# Reading a nanobody interface on Albugo dynein light chain

The target is a dynein light chain from Albugo. The site is a helical surface presenting acidic, basic and hydrophobic side chains.

Target: MSAFEVASYFWKGFFFDEMHGESKYEFRQVKDEVEIVVQKAISKVIDGQEYDHIKANDCIQNVLKVCIDELKQVSTNFKFIVTCHFQQRKGAALESHSSVYWDEDTDGSCVITWESSSLTAILYVYGLAL

Starting nanobody: QVQLVESGGGLVQAGGSLRLSCAASRRLSSAFTMAWFRQAPGKEREFVAKIEWLDGDTTYGDSVKGRFTISRDKGKNTVYLQMDSLKPEDTAVYYCAAGLGYRPSDSAESYSYWGQGTQVTVSS

Numbering is sequential along each chain, not an antibody scheme. All structures and binding changes here are computed, not observed. Substitutions are always in the nanobody, and the parent is the best design so far.

## Alanine 31 to valine, glutamate 52 to phenylalanine, leucine 100 to phenylalanine, tyrosine 102 to phenylalanine

Relative to the starting design, predicted binding deteriorates sharply. In the parent, Ala31 (CDR1) and Leu100 (CDR3) rest against target Glu33, while Glu52 (CDR2) and Tyr102 (CDR3) engage target Lys40. The variant has no reliable pose; crowding or lost polar groups could be responsible.

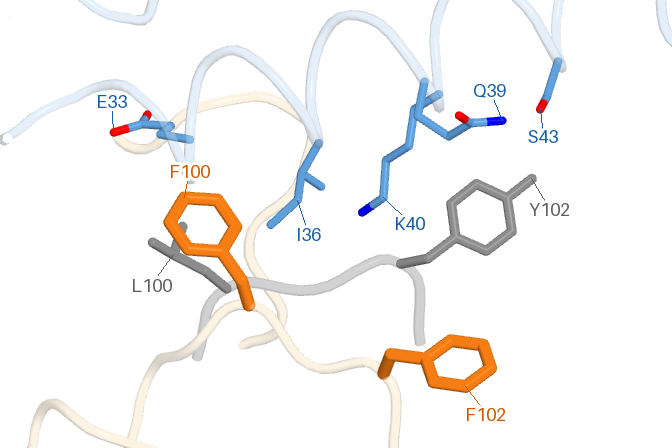
Phe100 and Phe102 overlaid on the parent pose near target Glu33 and Lys40, with old side chains gray, new ones orange and target residues blue. Each close-up shows one of several predicted models, with close polar atoms joined by dashes; only those that persist from model to model count as bonds in the text.

## Glycine 101 to valine, tyrosine 102 to lysine

This variant underperforms the parent in the model. Gly101's backbone hydrogen bond to target Lys40 goes, as does Glu52's salt bridge. Val101 only grazes target Ile36, and Lys102 finds no stable partner, perhaps repelled by Lys40.

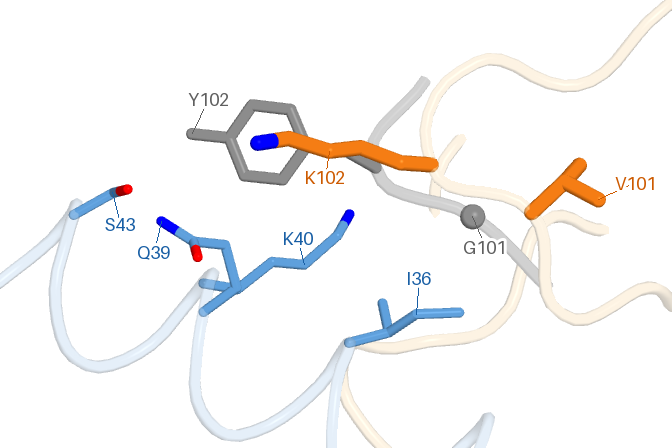
Val101 and Lys102 with target Ile36 and Lys40.

## Serine 29 to histidine, serine 30 to asparagine

The predicted effect on binding is strongly negative. In the parent's CDR1, Ser29 hydrogen-bonds to target Glu33 and nestles against Gln73 and Val74, while Ser30 bonds to target Lys40 and Glu70. No dependable pose emerges; larger residues may not fit here.

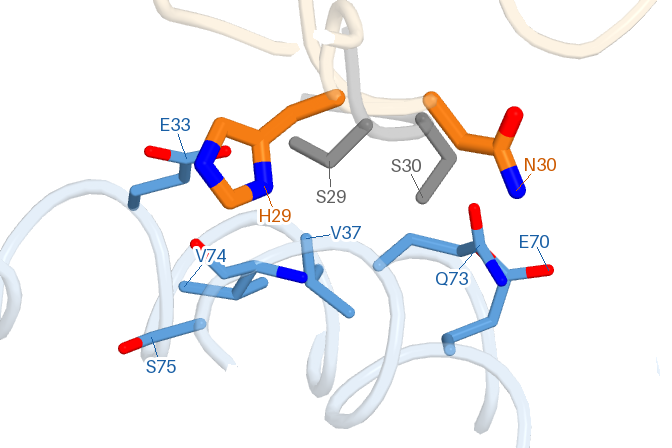
His29 and Asn30 overlaid near target Glu33, Glu70 and Gln73.

## Arginine 26 to tryptophan, serine 29 to methionine, serine 30 to aspartate, leucine 54 to glutamate

With these substitutions, binding should weaken greatly, and the pose is unresolved. Trp26 cannot replace Arg26's salt bridge to target Glu33, and Met29 lacks serine's hydroxyl. Asp30 and Glu54, the latter replacing a contact with target Lys40, may also put negative charge near target Glu70.

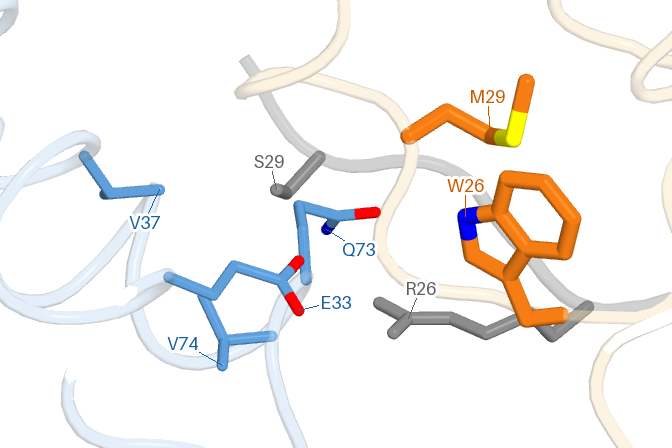
Trp26 and Met29 overlaid near target Glu33 and Val74.

## Serine 29 to phenylalanine, tyrosine 102 to phenylalanine

This interface is predicted to bind far worse, with no trustworthy pose. Both substitutions remove a hydroxyl, but only Ser29's has a bonding partner in the parent, target Glu33. That makes the bulky Phe29 my main suspect.

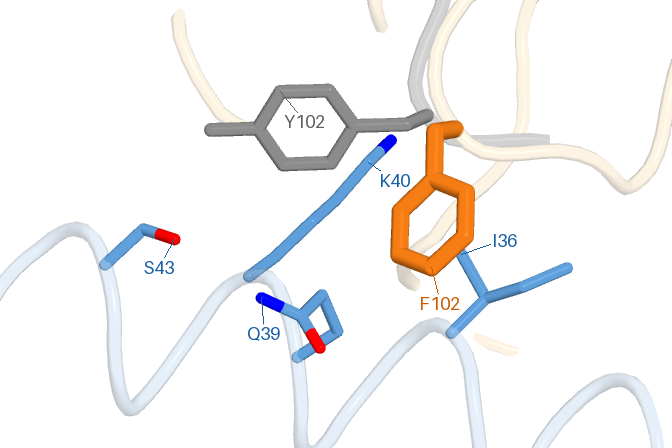
Phe102 overlaid near target Gln39, Lys40 and Ser43.

## Arginine 27 to lysine, phenylalanine 32 to tryptophan, leucine 100 to methionine, glycine 101 to aspartate

The modelled grip tightens. Trp32 keeps phenylalanine's packing against target Glu33 and adds a hydrogen bond, which its indole NH allows. Met100 still packs there, Asp101 retains the backbone bond to target Lys40, and Tyr102 gains a bond to target Ser43.

Meanwhile, Lys27 loses arginine's hydrogen bond to target Gln73, and Glu52's salt bridge disappears. No single substitution can take the credit, and all four enter the new parent.

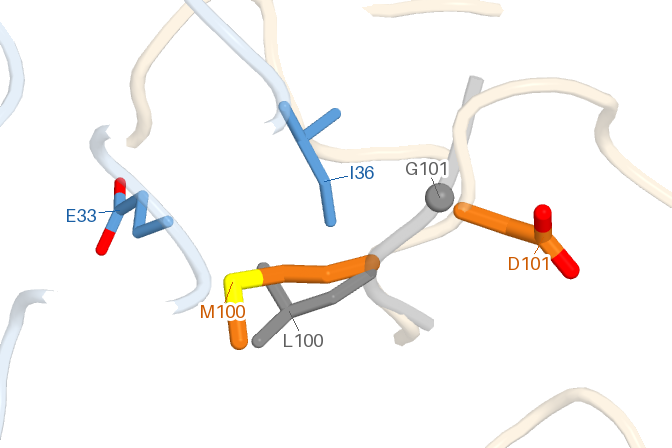
Met100 and Asp101 with target Glu33 and Ile36, the old binder overlaid on the new pose.

## Serine 29 to asparagine, alanine 31 to glutamine, leucine 54 to tryptophan, aspartate 55 to threonine

Predicted binding falls far below the parent's, leaving no credible pose. Thr55 cannot keep Asp55's salt bridge to target Lys44. The other three add bulk: at Ser29 by target Glu33, Ala31 against target Ile36, and Leu54 at the fringe of target Glu70.

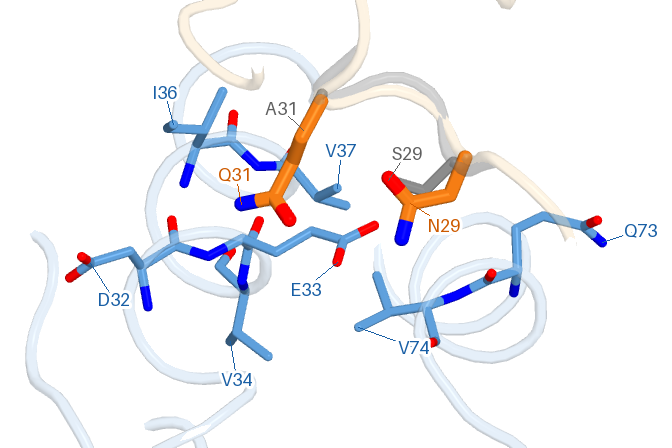
Asn29 and Gln31 overlaid near target Glu33 and Ile36.

## Arginine 26 to tryptophan, serine 29 to arginine, serine 30 to glycine, aspartate 101 to asparagine

This variant badly underperforms the parent in the prediction and cannot be placed confidently. It removes the CDR1 side chains bonding to target Glu33 and Glu70, a likelier cause than Asn101, since position 101 bonds through its backbone.

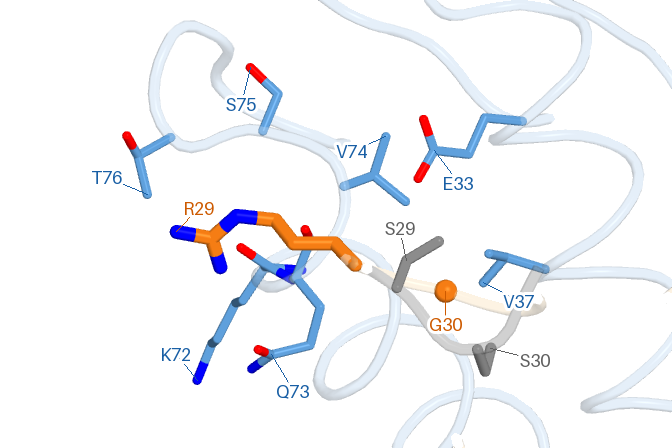
Arg29 and Gly30 overlaid near target Glu33, Gln73 and Val74.

## Lysine 27 to arginine, tryptophan 32 to phenylalanine

The computed effect on binding is about neutral, so the parent stays. Arg27 regains target Gln73 and Glu52's salt bridge returns, but Phe32 loses the hydrogen bond to target Glu33 and most of its packing. These may cancel out.

Only Met100 and Asp101 separate this variant from the start, suggesting that this pair supplies much of the earlier gain.

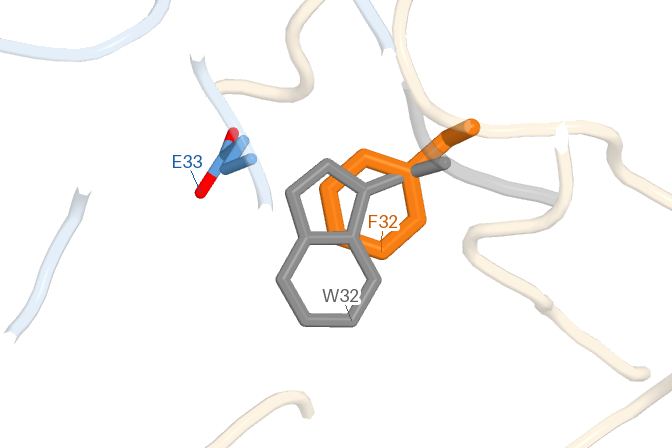
Phe32 replacing tryptophan beside target Glu33.

## Serine 29 to arginine, tyrosine 102 to arginine

Binding should weaken drastically here, and no clear pose results. Arg29 could in principle pair with target Glu33 but may be too long for serine's spot. Arg102 puts a positive charge where tyrosine lies against target Gln39 and Lys40.

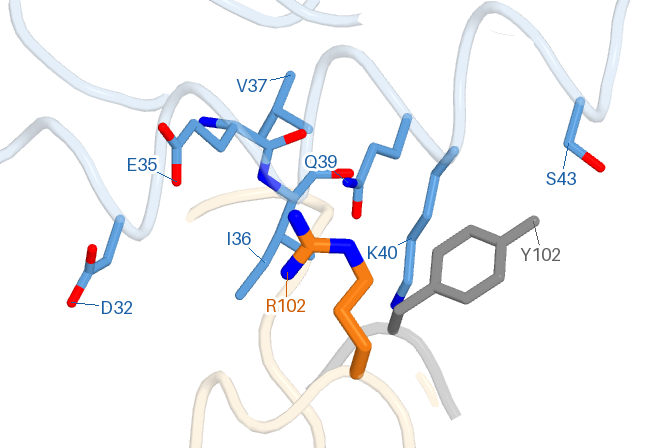
Arg102 overlaid near target Gln39, Lys40 and Ser43.

## Arginine 26 to asparagine, aspartate 101 to arginine

The interface binds much worse in the model, and its geometry is uncertain. Short, neutral Asn26 cannot form arginine's salt bridge to target Glu33 and may not reach Val74's backbone. Arg101 reverses the charge beside target Lys40.

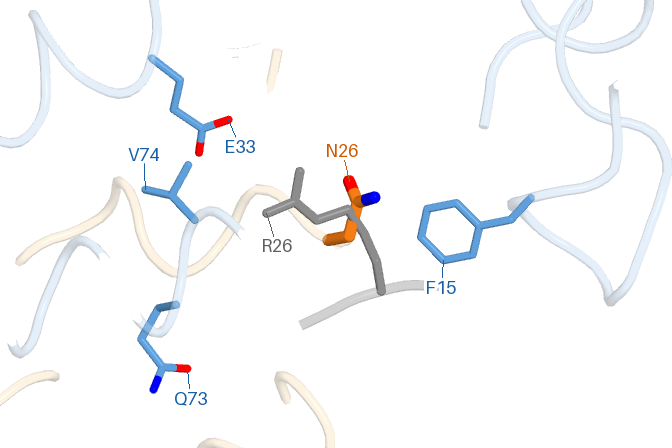
Asn26 with target Glu33, Gln73 and Val74.

## Lysine 27 to arginine, leucine 54 to serine

The predicted grip tightens. Arg27 restores the hydrogen bond to target Gln73. Where Leu54 only brushes target Lys44 and Glu70, Ser54 hydrogen-bonds to Glu70, although Ser30 loses a bond to that residue. A hydroxyl plausibly suits this charged patch better than leucine. Neither substitution is isolated, and both carry forward.

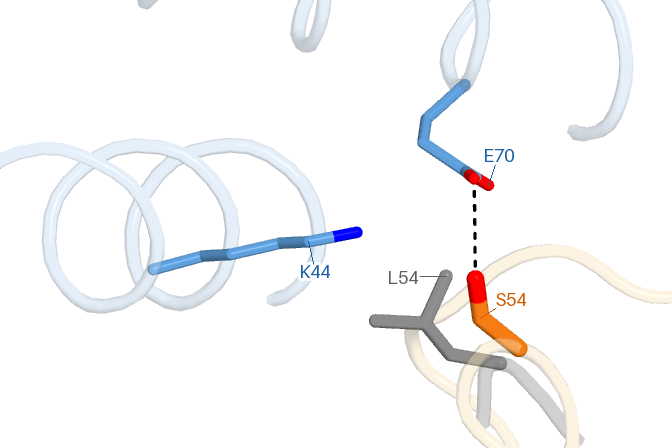
Ser54 with target Lys44 and Glu70.

## Aspartate 101 to glycine, tyrosine 102 to proline

Against the new parent, predicted binding deteriorates. Both residues now only skim target Ile36 and Lys40, losing the bonds to Lys40 and Ser43. Target Glu70 also trades Ser54 for Ser30. Since Gly101 bonds to Lys40 in the starting design, proline may be distorting the loop.

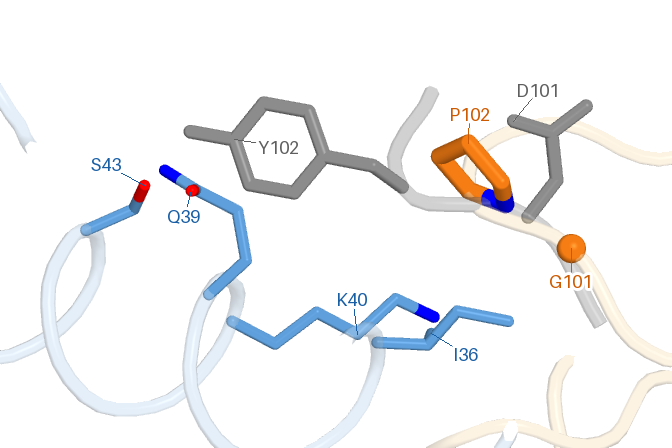
Gly101 and Pro102 with target Ile36, Lys40 and Ser43.

## Arginine 26 to lysine, arginine 27 to phenylalanine, alanine 31 to methionine, methionine 100 to asparagine

The variant is predicted to trail the parent by a wide margin, with no convincing pose. Lys26 keeps the charge but has fewer hydrogen-bond donors, and Phe27 has none for target Gln73. Met31 and Asn100 may both upset packing around target Glu33.

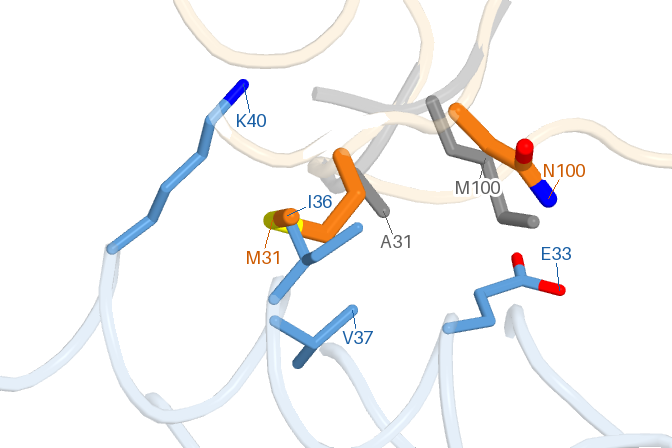
Met31 and Asn100 overlaid near target Glu33 and Ile36.

## Arginine 27 to leucine, alanine 31 to serine, aspartate 101 to asparagine, tyrosine 102 to phenylalanine

The modelled effect on binding is severely negative, and the pose is undetermined. Leu27 and Phe102 lack the groups that bond to target Gln73 and Ser43. Ser31 brings polarity to target Ile36, and Asn101 removes a charge near target Lys40. Their separate costs are unknown.

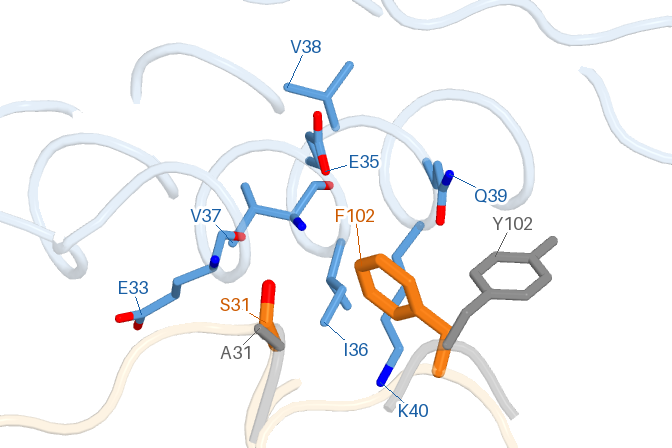
Ser31 and Phe102 overlaid near target Ile36, Gln39 and Lys40.

## What this target wants from a binder

The best design overall differs from the start by phenylalanine 32 to tryptophan, leucine 54 to serine, leucine 100 to methionine and glycine 101 to aspartate. Its predicted binding is far better, with moderate confidence in the interface.

Final nanobody: QVQLVESGGGLVQAGGSLRLSCAASRRLSSAWTMAWFRQAPGKEREFVAKIEWSDGDTTYGDSVKGRFTISRDKGKNTVYLQMDSLKPEDTAVYYCAAGMDYRPSDSAESYSYWGQGTQVTVSS

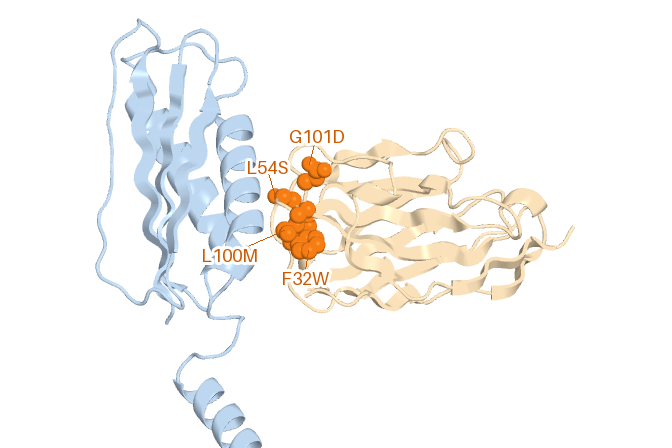
The final complex, with the target pale blue, the binder pale orange and changed side chains as orange spheres.

The predictions favor surrounding target Glu33 with a positive charge (Arg26), hydrogen-bond donors (Ser29, Trp32) and nonpolar packing (Ala31, Met100). They also favor Arg27 reaching target Gln73 and small polar residues at 30 and 54 near target Glu70. In CDR3, they favor Asp101 with its backbone bonded to target Lys40, and Tyr102 with its ring against that lysine and its hydroxyl available to Ser43.

Avoid enlarging binder positions 29 and 31, adding positive charge at 101 or 102, and replacing Arg26 or Tyr102. Every variant doing so has worse predicted binding, though each carries several substitutions, so the blame on any one position remains an inference.